User: The target is the trilactone hydrolase IroD from Enterobacteriaceae.

Target sequence: MLAGQSLGGVTALMAARHAPESFGLVLSHSPSMWWTPDNRNRPDHFSAEERSWVSEHVLSAPSPAVRTHLCVGSLEGSTVPQVKQLHEKLRAAGVESHCSVYTGGHDYAWWRGALIDGLRLLPR

Starting minibinder: MSVRDEIQRLGSELLKKIRSSSISDEMREQLVSATESHVEVALEAIKQSDDKDLHRFLLDMLKSFIKEAQDYYLN

The predicted pose of the binder on its target:
Amino acid sequence: MLAGQSLGGVTALMAARHAPESFGLVLSHSPSMWWTPDNRNRPDHFSAEERSWVSEHVLSAPSPAVRTHLCVGSLEGSTVPQVKQLHEKLRAAGVESHCSVYTGGHDYAWWRGALIDGLRLLPR
Amino acid sequence: MSVRDEIQRLGSELLKKIRSSSISDEMREQLVSATESHVEVALEAIKQSDDKDLHRFLLDMLKSFIKEAQDYYLN
């Protein structure tokens, strides 16, 4: 399992994309959906309609070996629809995906709470 | 130097720059959180996989973030 928030949430998604046999479970909290390798985007100017490099890269090689849990706070602007769109496209590709929207923003304390809730929702 | 060692070194160097910067407390907290979260997940991924293309990607991702922080957030 890999679990991360913010940029680390992208890191967890990318690691599973590269090595799905090694990372069967990913928990990605408030992932930086605006991120690109060439730093093309700014977080505060990234809209829900813009193409997410992260989303496209993950979806370019979907794997049924990877179970994905996406969490995002309701106050995180365009990250909310971006995460929901990734979730829906993963499901459409036949990949197990879960998506939770919690009340709040990009807060470390909320990350700890969302991690605990995510662990309770994971099948044993 | 291994990719793991380089990620640890670059992450530590960036954290030092962030913590000594004159940026707002809020921005500092966000930059520290982003740096620590990437490094922590990257090191865990390297521990679980010997895939060298993955290791290179994780290092390049950190280098990209360092450039962003230096160009946009740190003065």

Model: Every structure and binding outcome here is a computational prediction, not a measurement.

User: What does S37L/H38L/F57Y do to the binder?

Model: It scores far below the start, with no reliable placement on IroD. Originally, binder S37 hydrogen-bonds to the backbone of target Q5 and G8, and binder H38 to target T11. Leucine side chains cannot make those bonds, which may contribute, although F57Y also alters a ring resting against target M14, H18 and W53.

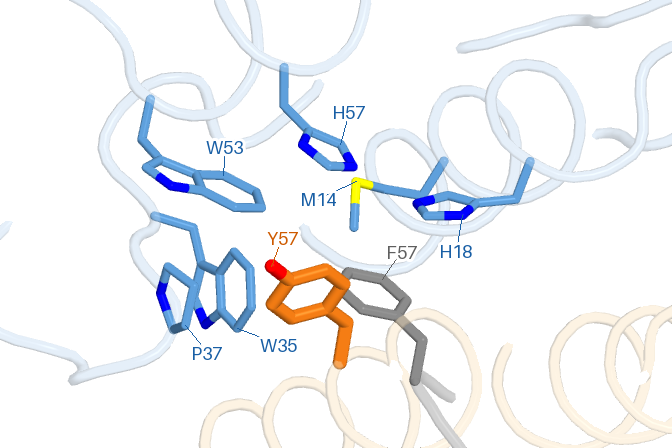
Binder F57Y near target M14, H18 and W53, with the old side chain gray, the new one orange and target residues blue. Dashes in these pictures mark polar contacts in a single prediction; a bond that most other predictions lack is treated as absent in the text.

User: How about A45K/F57L?

Model: This is a much poorer predicted binder than the start, and its position is uncertain. Lysine brings charge where binder A45 meets nonpolar target L2 and F23, while leucine removes the aromatic ring beside target W53. Either could hurt.

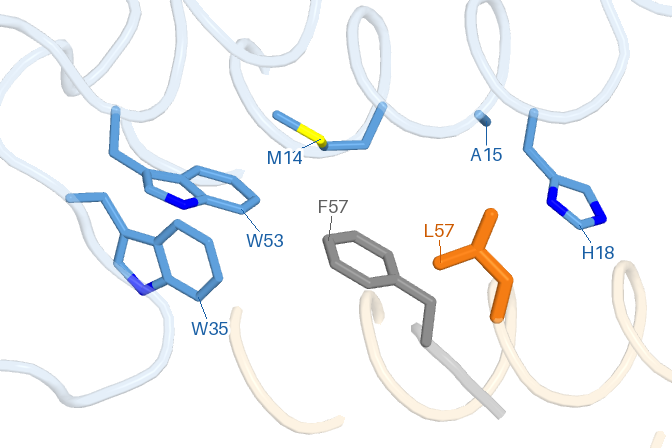
Binder F57L beside target M14, H18 and W53.

User: And A45W/D53E?

Model: The modelled interaction gets far weaker, leaving no dependable structure. Binder D53 has no consistent target partner, so tryptophan crowding target L2 and F23 is the likelier explanation.

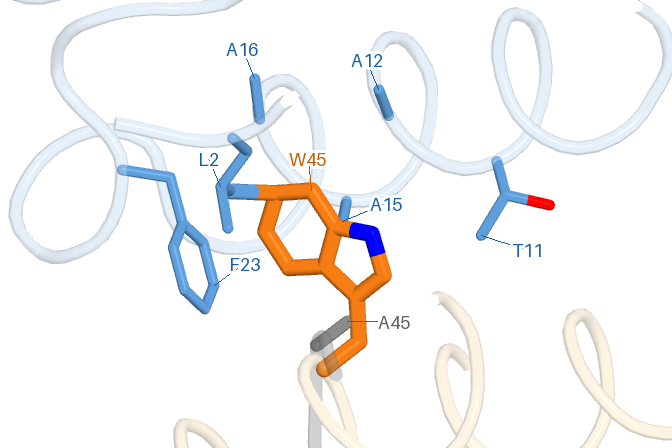
Binder A45W among target L2, A15 and F23.

User: What happens with A45Q/L54S/M61L?

Model: It also scores far below the start, without a trustworthy placement. Binder L54 normally lies against target A15, H18 and F23, and binder M61 against target L7, V10, T11 and W35. Shrinking the first, branching the second and making position 45 polar may together spoil a largely hydrophobic fit.

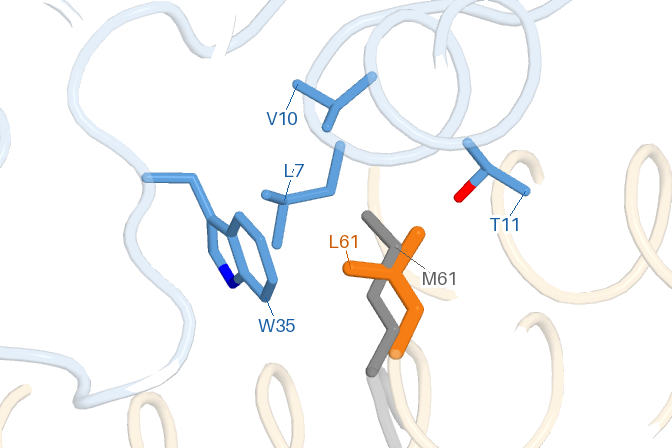
Binder M61L with target L7, V10, T11 and W35.

User: How does A34E/H38F fare?

Model: It is a poorer predicted binder than the start. Binder E34 gains hydrogen bonds to target S6 and the L7 backbone. Binder F38 still touches target L7 and T11 but lacks histidine's hydrogen bond to T11. Binder S37 also loses its bond to target G8, and these losses may outweigh the gains.

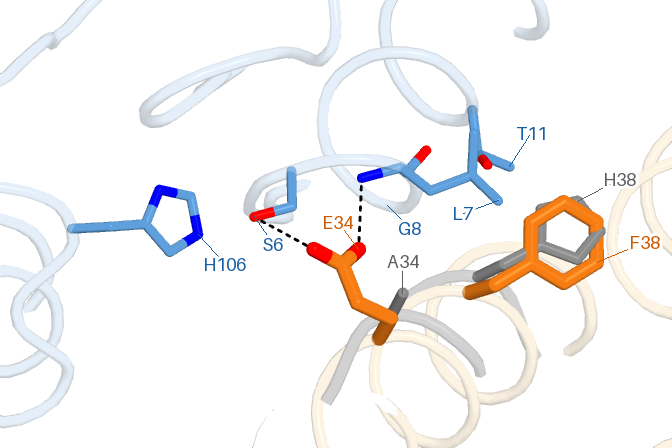
Binder A34E/H38F near target S6, L7 and T11.

User: What about D51S/M61D?

Model: The modelled interaction becomes much weaker than the start's, with no clear binding geometry. Binder loop residue D51 only grazes target H18 and A19, so suspicion falls on replacing methionine with a short, charged aspartate among target L7, V10 and W35.

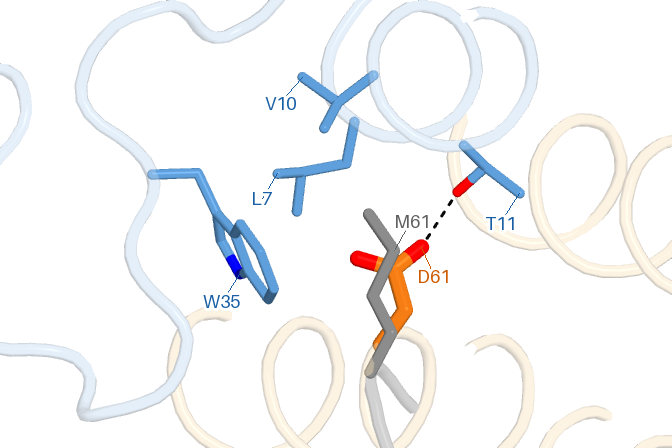
Binder M61D facing target L7, V10, T11 and W35.

User: And F57Y/Y72R?

Model: This variant scores below the start. Binder Y57 keeps target M14 and W53 but trades H18 for W35, P37 and H57. The binder shifts, losing the hydrogen bonds from its S37 and H38. Its R72 also gives up tyrosine's contact with target R42, possibly through charge repulsion.

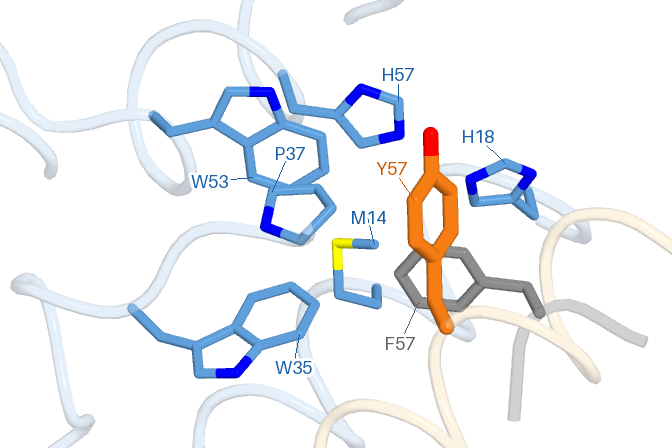
Binder F57Y amid target M14, W35, P37, W53 and H57.

User: What comes of A34E/D51N?

Model: It is a better predicted binder and becomes the current lead. Where alanine only brushed target L7, binder E34 rests against it and hydrogen-bonds to its backbone. Binder N51 adds a bond to the backbone of target H18. Both plausibly secure loose contacts, though neither is tested alone. Because A34E also accompanied H38F, that earlier drop more likely reflects losing histidine.

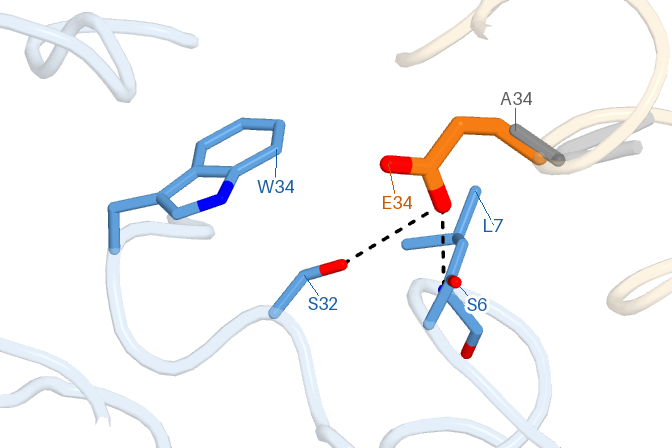
Binder A34E beside target S6, L7, S32 and W34.

User: On that lead, what does V41A/L54Y do?

Model: The modelled interaction gets far weaker, and the binder cannot be placed reliably. Alanine may leave a gap where binder V41 meets target G8, T11 and A12, while tyrosine may be too bulky between target A15, H18 and F23.

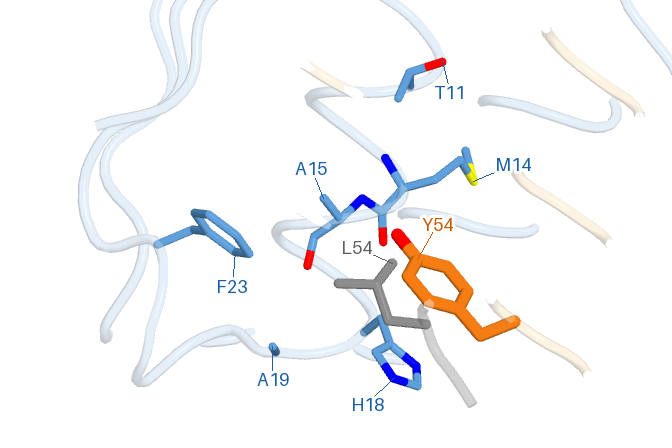
Binder L54Y near target A15, H18 and F23.

User: And L54K/F57Y?

Model: It scores far below the current lead, with its geometry unresolved. Binder L54 and F57 together cover target M14, A15, H18 and F23, a mostly nonpolar patch that probably accommodates an added charge and hydroxyl poorly.

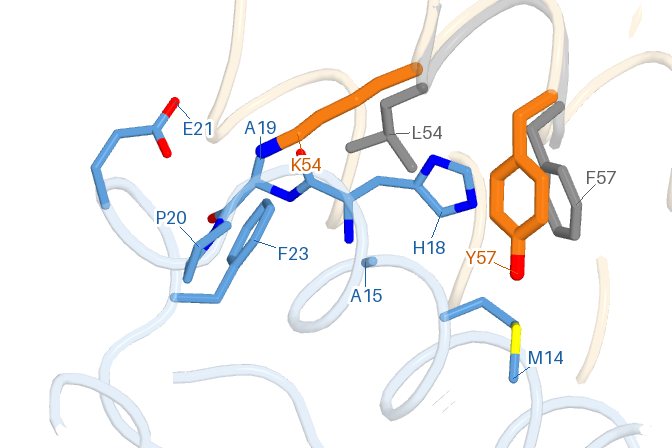
Binder L54K/F57Y, overlaid on the earlier design's pose, near target M14, A15, H18 and F23.

User: How does E34D/A45L/M61I compare?

Model: It scores about level, so the current lead stays. The shorter binder D34 loses the bond to target L7, binder L45 retains target F23 but not L2, and binder I61 keeps target L7, V10 and W35. The binder shifts, bringing its H38 and V41 against target L119, which may compensate.

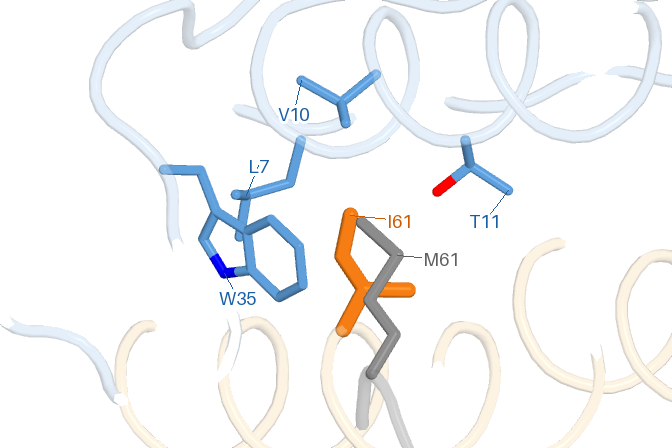
Binder M61I among target L7, V10, T11 and W35.

User: What about N51G/Y73Q?

Model: This is a far poorer predicted binder than the current lead. Binder G51 loses the bond to target H18, binder Q73 loses a faint contact with target R42, and binder E34 no longer bonds to target L7. Glycine might also loosen the loop, but the contacts alone hardly explain so large a drop.

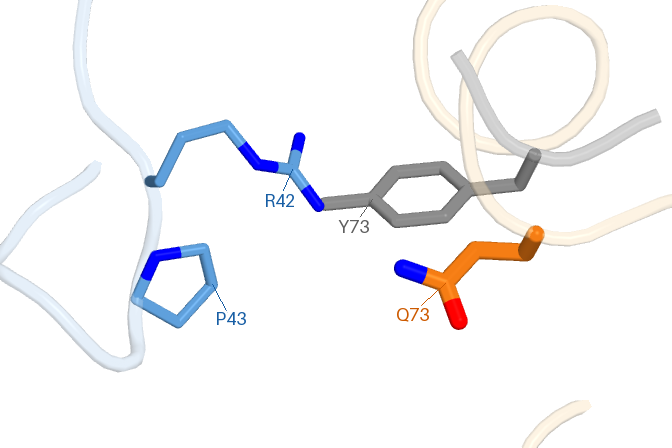
Binder Y73Q beside target R42 and P43.

User: And S37F/S64G/Y73F?

Model: It scores far below the current lead and yields no credible arrangement. Phenylalanine at binder position 37 may collide with the target backbone around Q5 and G8. Binder S64 hydrogen-bonds to target P37 and N39, and glycine removes its hydroxyl while possibly destabilizing the helix.

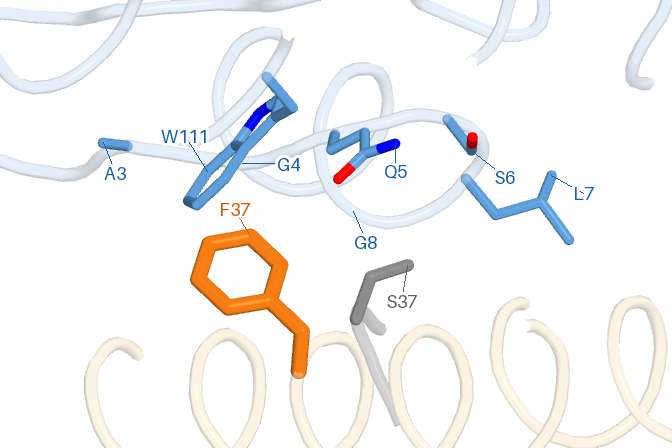
Binder S37F near target Q5, G8 and W111.

User: What does S37N/A45V/D53E give?

Model: The modelled interaction gets much weaker. Binder V45 adds contact with target A15, and binder E53 reaches target H18, while binder N37 only skims target G4 and Q5. However, the binder shifts, losing backbone hydrogen bonds to target L7 and M1 and its L54 contact with target F23. The larger side chains may displace it.

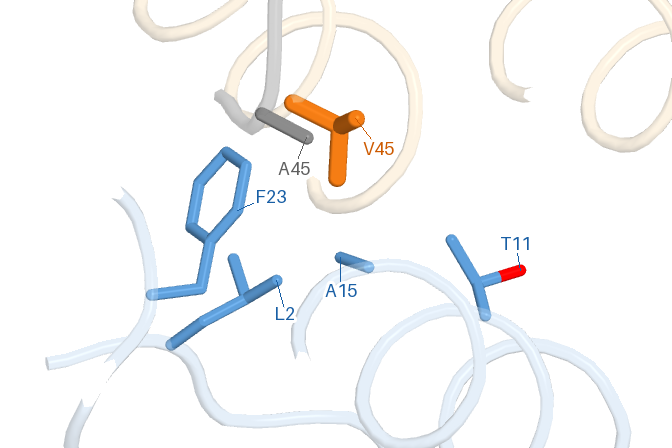
Binder A45V with target L2, A15 and F23.

User: How about V41W/N51Y?

Model: It is a much poorer predicted binder, with no settled position. Tryptophan probably cannot fit where binder V41 sits against target G8, T11 and A12, and tyrosine replaces the asparagine that bonds to target H18.

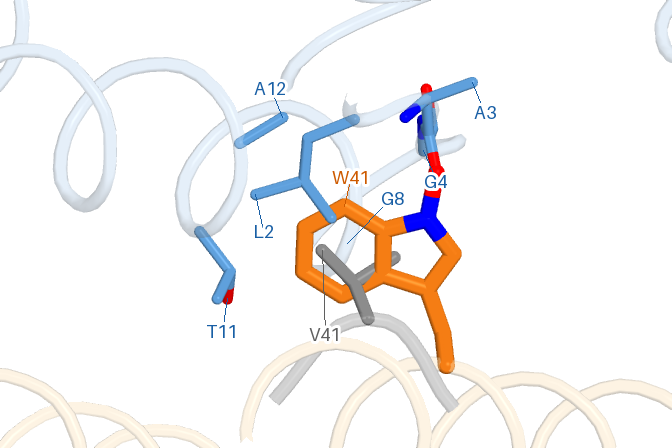
Binder V41W facing target G8, T11 and A12.

User: And E44A/R56Q/E68M?

Model: It scores far above the current lead and replaces it. Binder M68 gives up glutamate's salt bridge with target R42 but nestles against target W34, N39, R42 and P43. Nearby, binder F65 gains contact with target W34, and binder Q30 with target P43. Binder A44 scarcely reaches target L2, and position 56 has no lasting contact before or after. Better nonpolar packing around methionine is a plausible cause, though no variant isolates it.

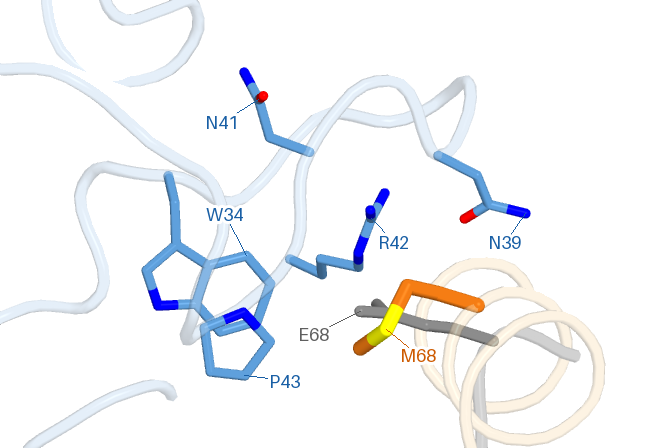
Binder E68M among target W34, N39, R42 and P43.

User: Which design ranks best overall?

Model: The one carrying A34E/E44A/D51N/R56Q/E68M, which scores far above the start and has a confidently predicted interface.

Final sequence: MSVRDEIQRLGSELLKKIRSSSISDEMREQLVSETESHVEVALAAIKQSDNKDLHQFLLDMLKSFIKMAQDYYLN

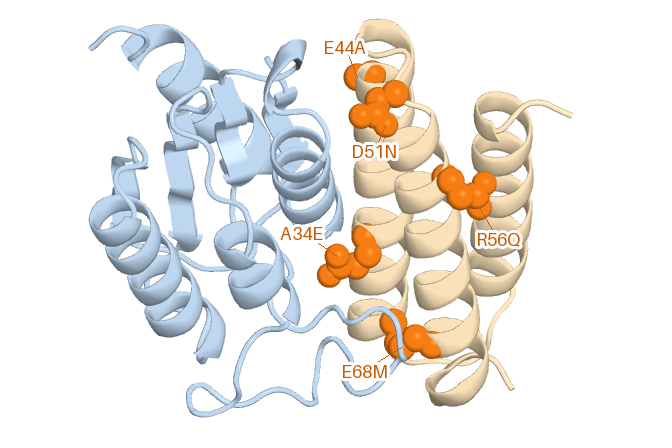
The final complex, with the target pale blue, the binder pale orange and side chains that differ from the start as orange spheres.

User: What does this target want from a binder?

Model: The predictions favor a hydrophobic face on the binder's second and third helices: compact V41 against target G8, T11 and A12, A45 and L54 against target F23, aromatic F57 against target M14 and W53, and M61 against target L7 and W35. Flexible, nonpolar M68 extends that face toward target W34 and P43.

They also favor hydrogen-bonding side chains around it: binder E34, S37, N51 and S64 reaching the target backbone, and binder H38 reaching target T11.

Because mutations come in groups, the cautions are tentative. The predictions disfavor charge at binder positions 45, 54 and 61, large rings at 37, 41, 45 and 54, glycine at 51 or 64, and replacing H38 or F57. Modest aliphatic changes at 45 and 61 are tolerated in one combination, but not in every one.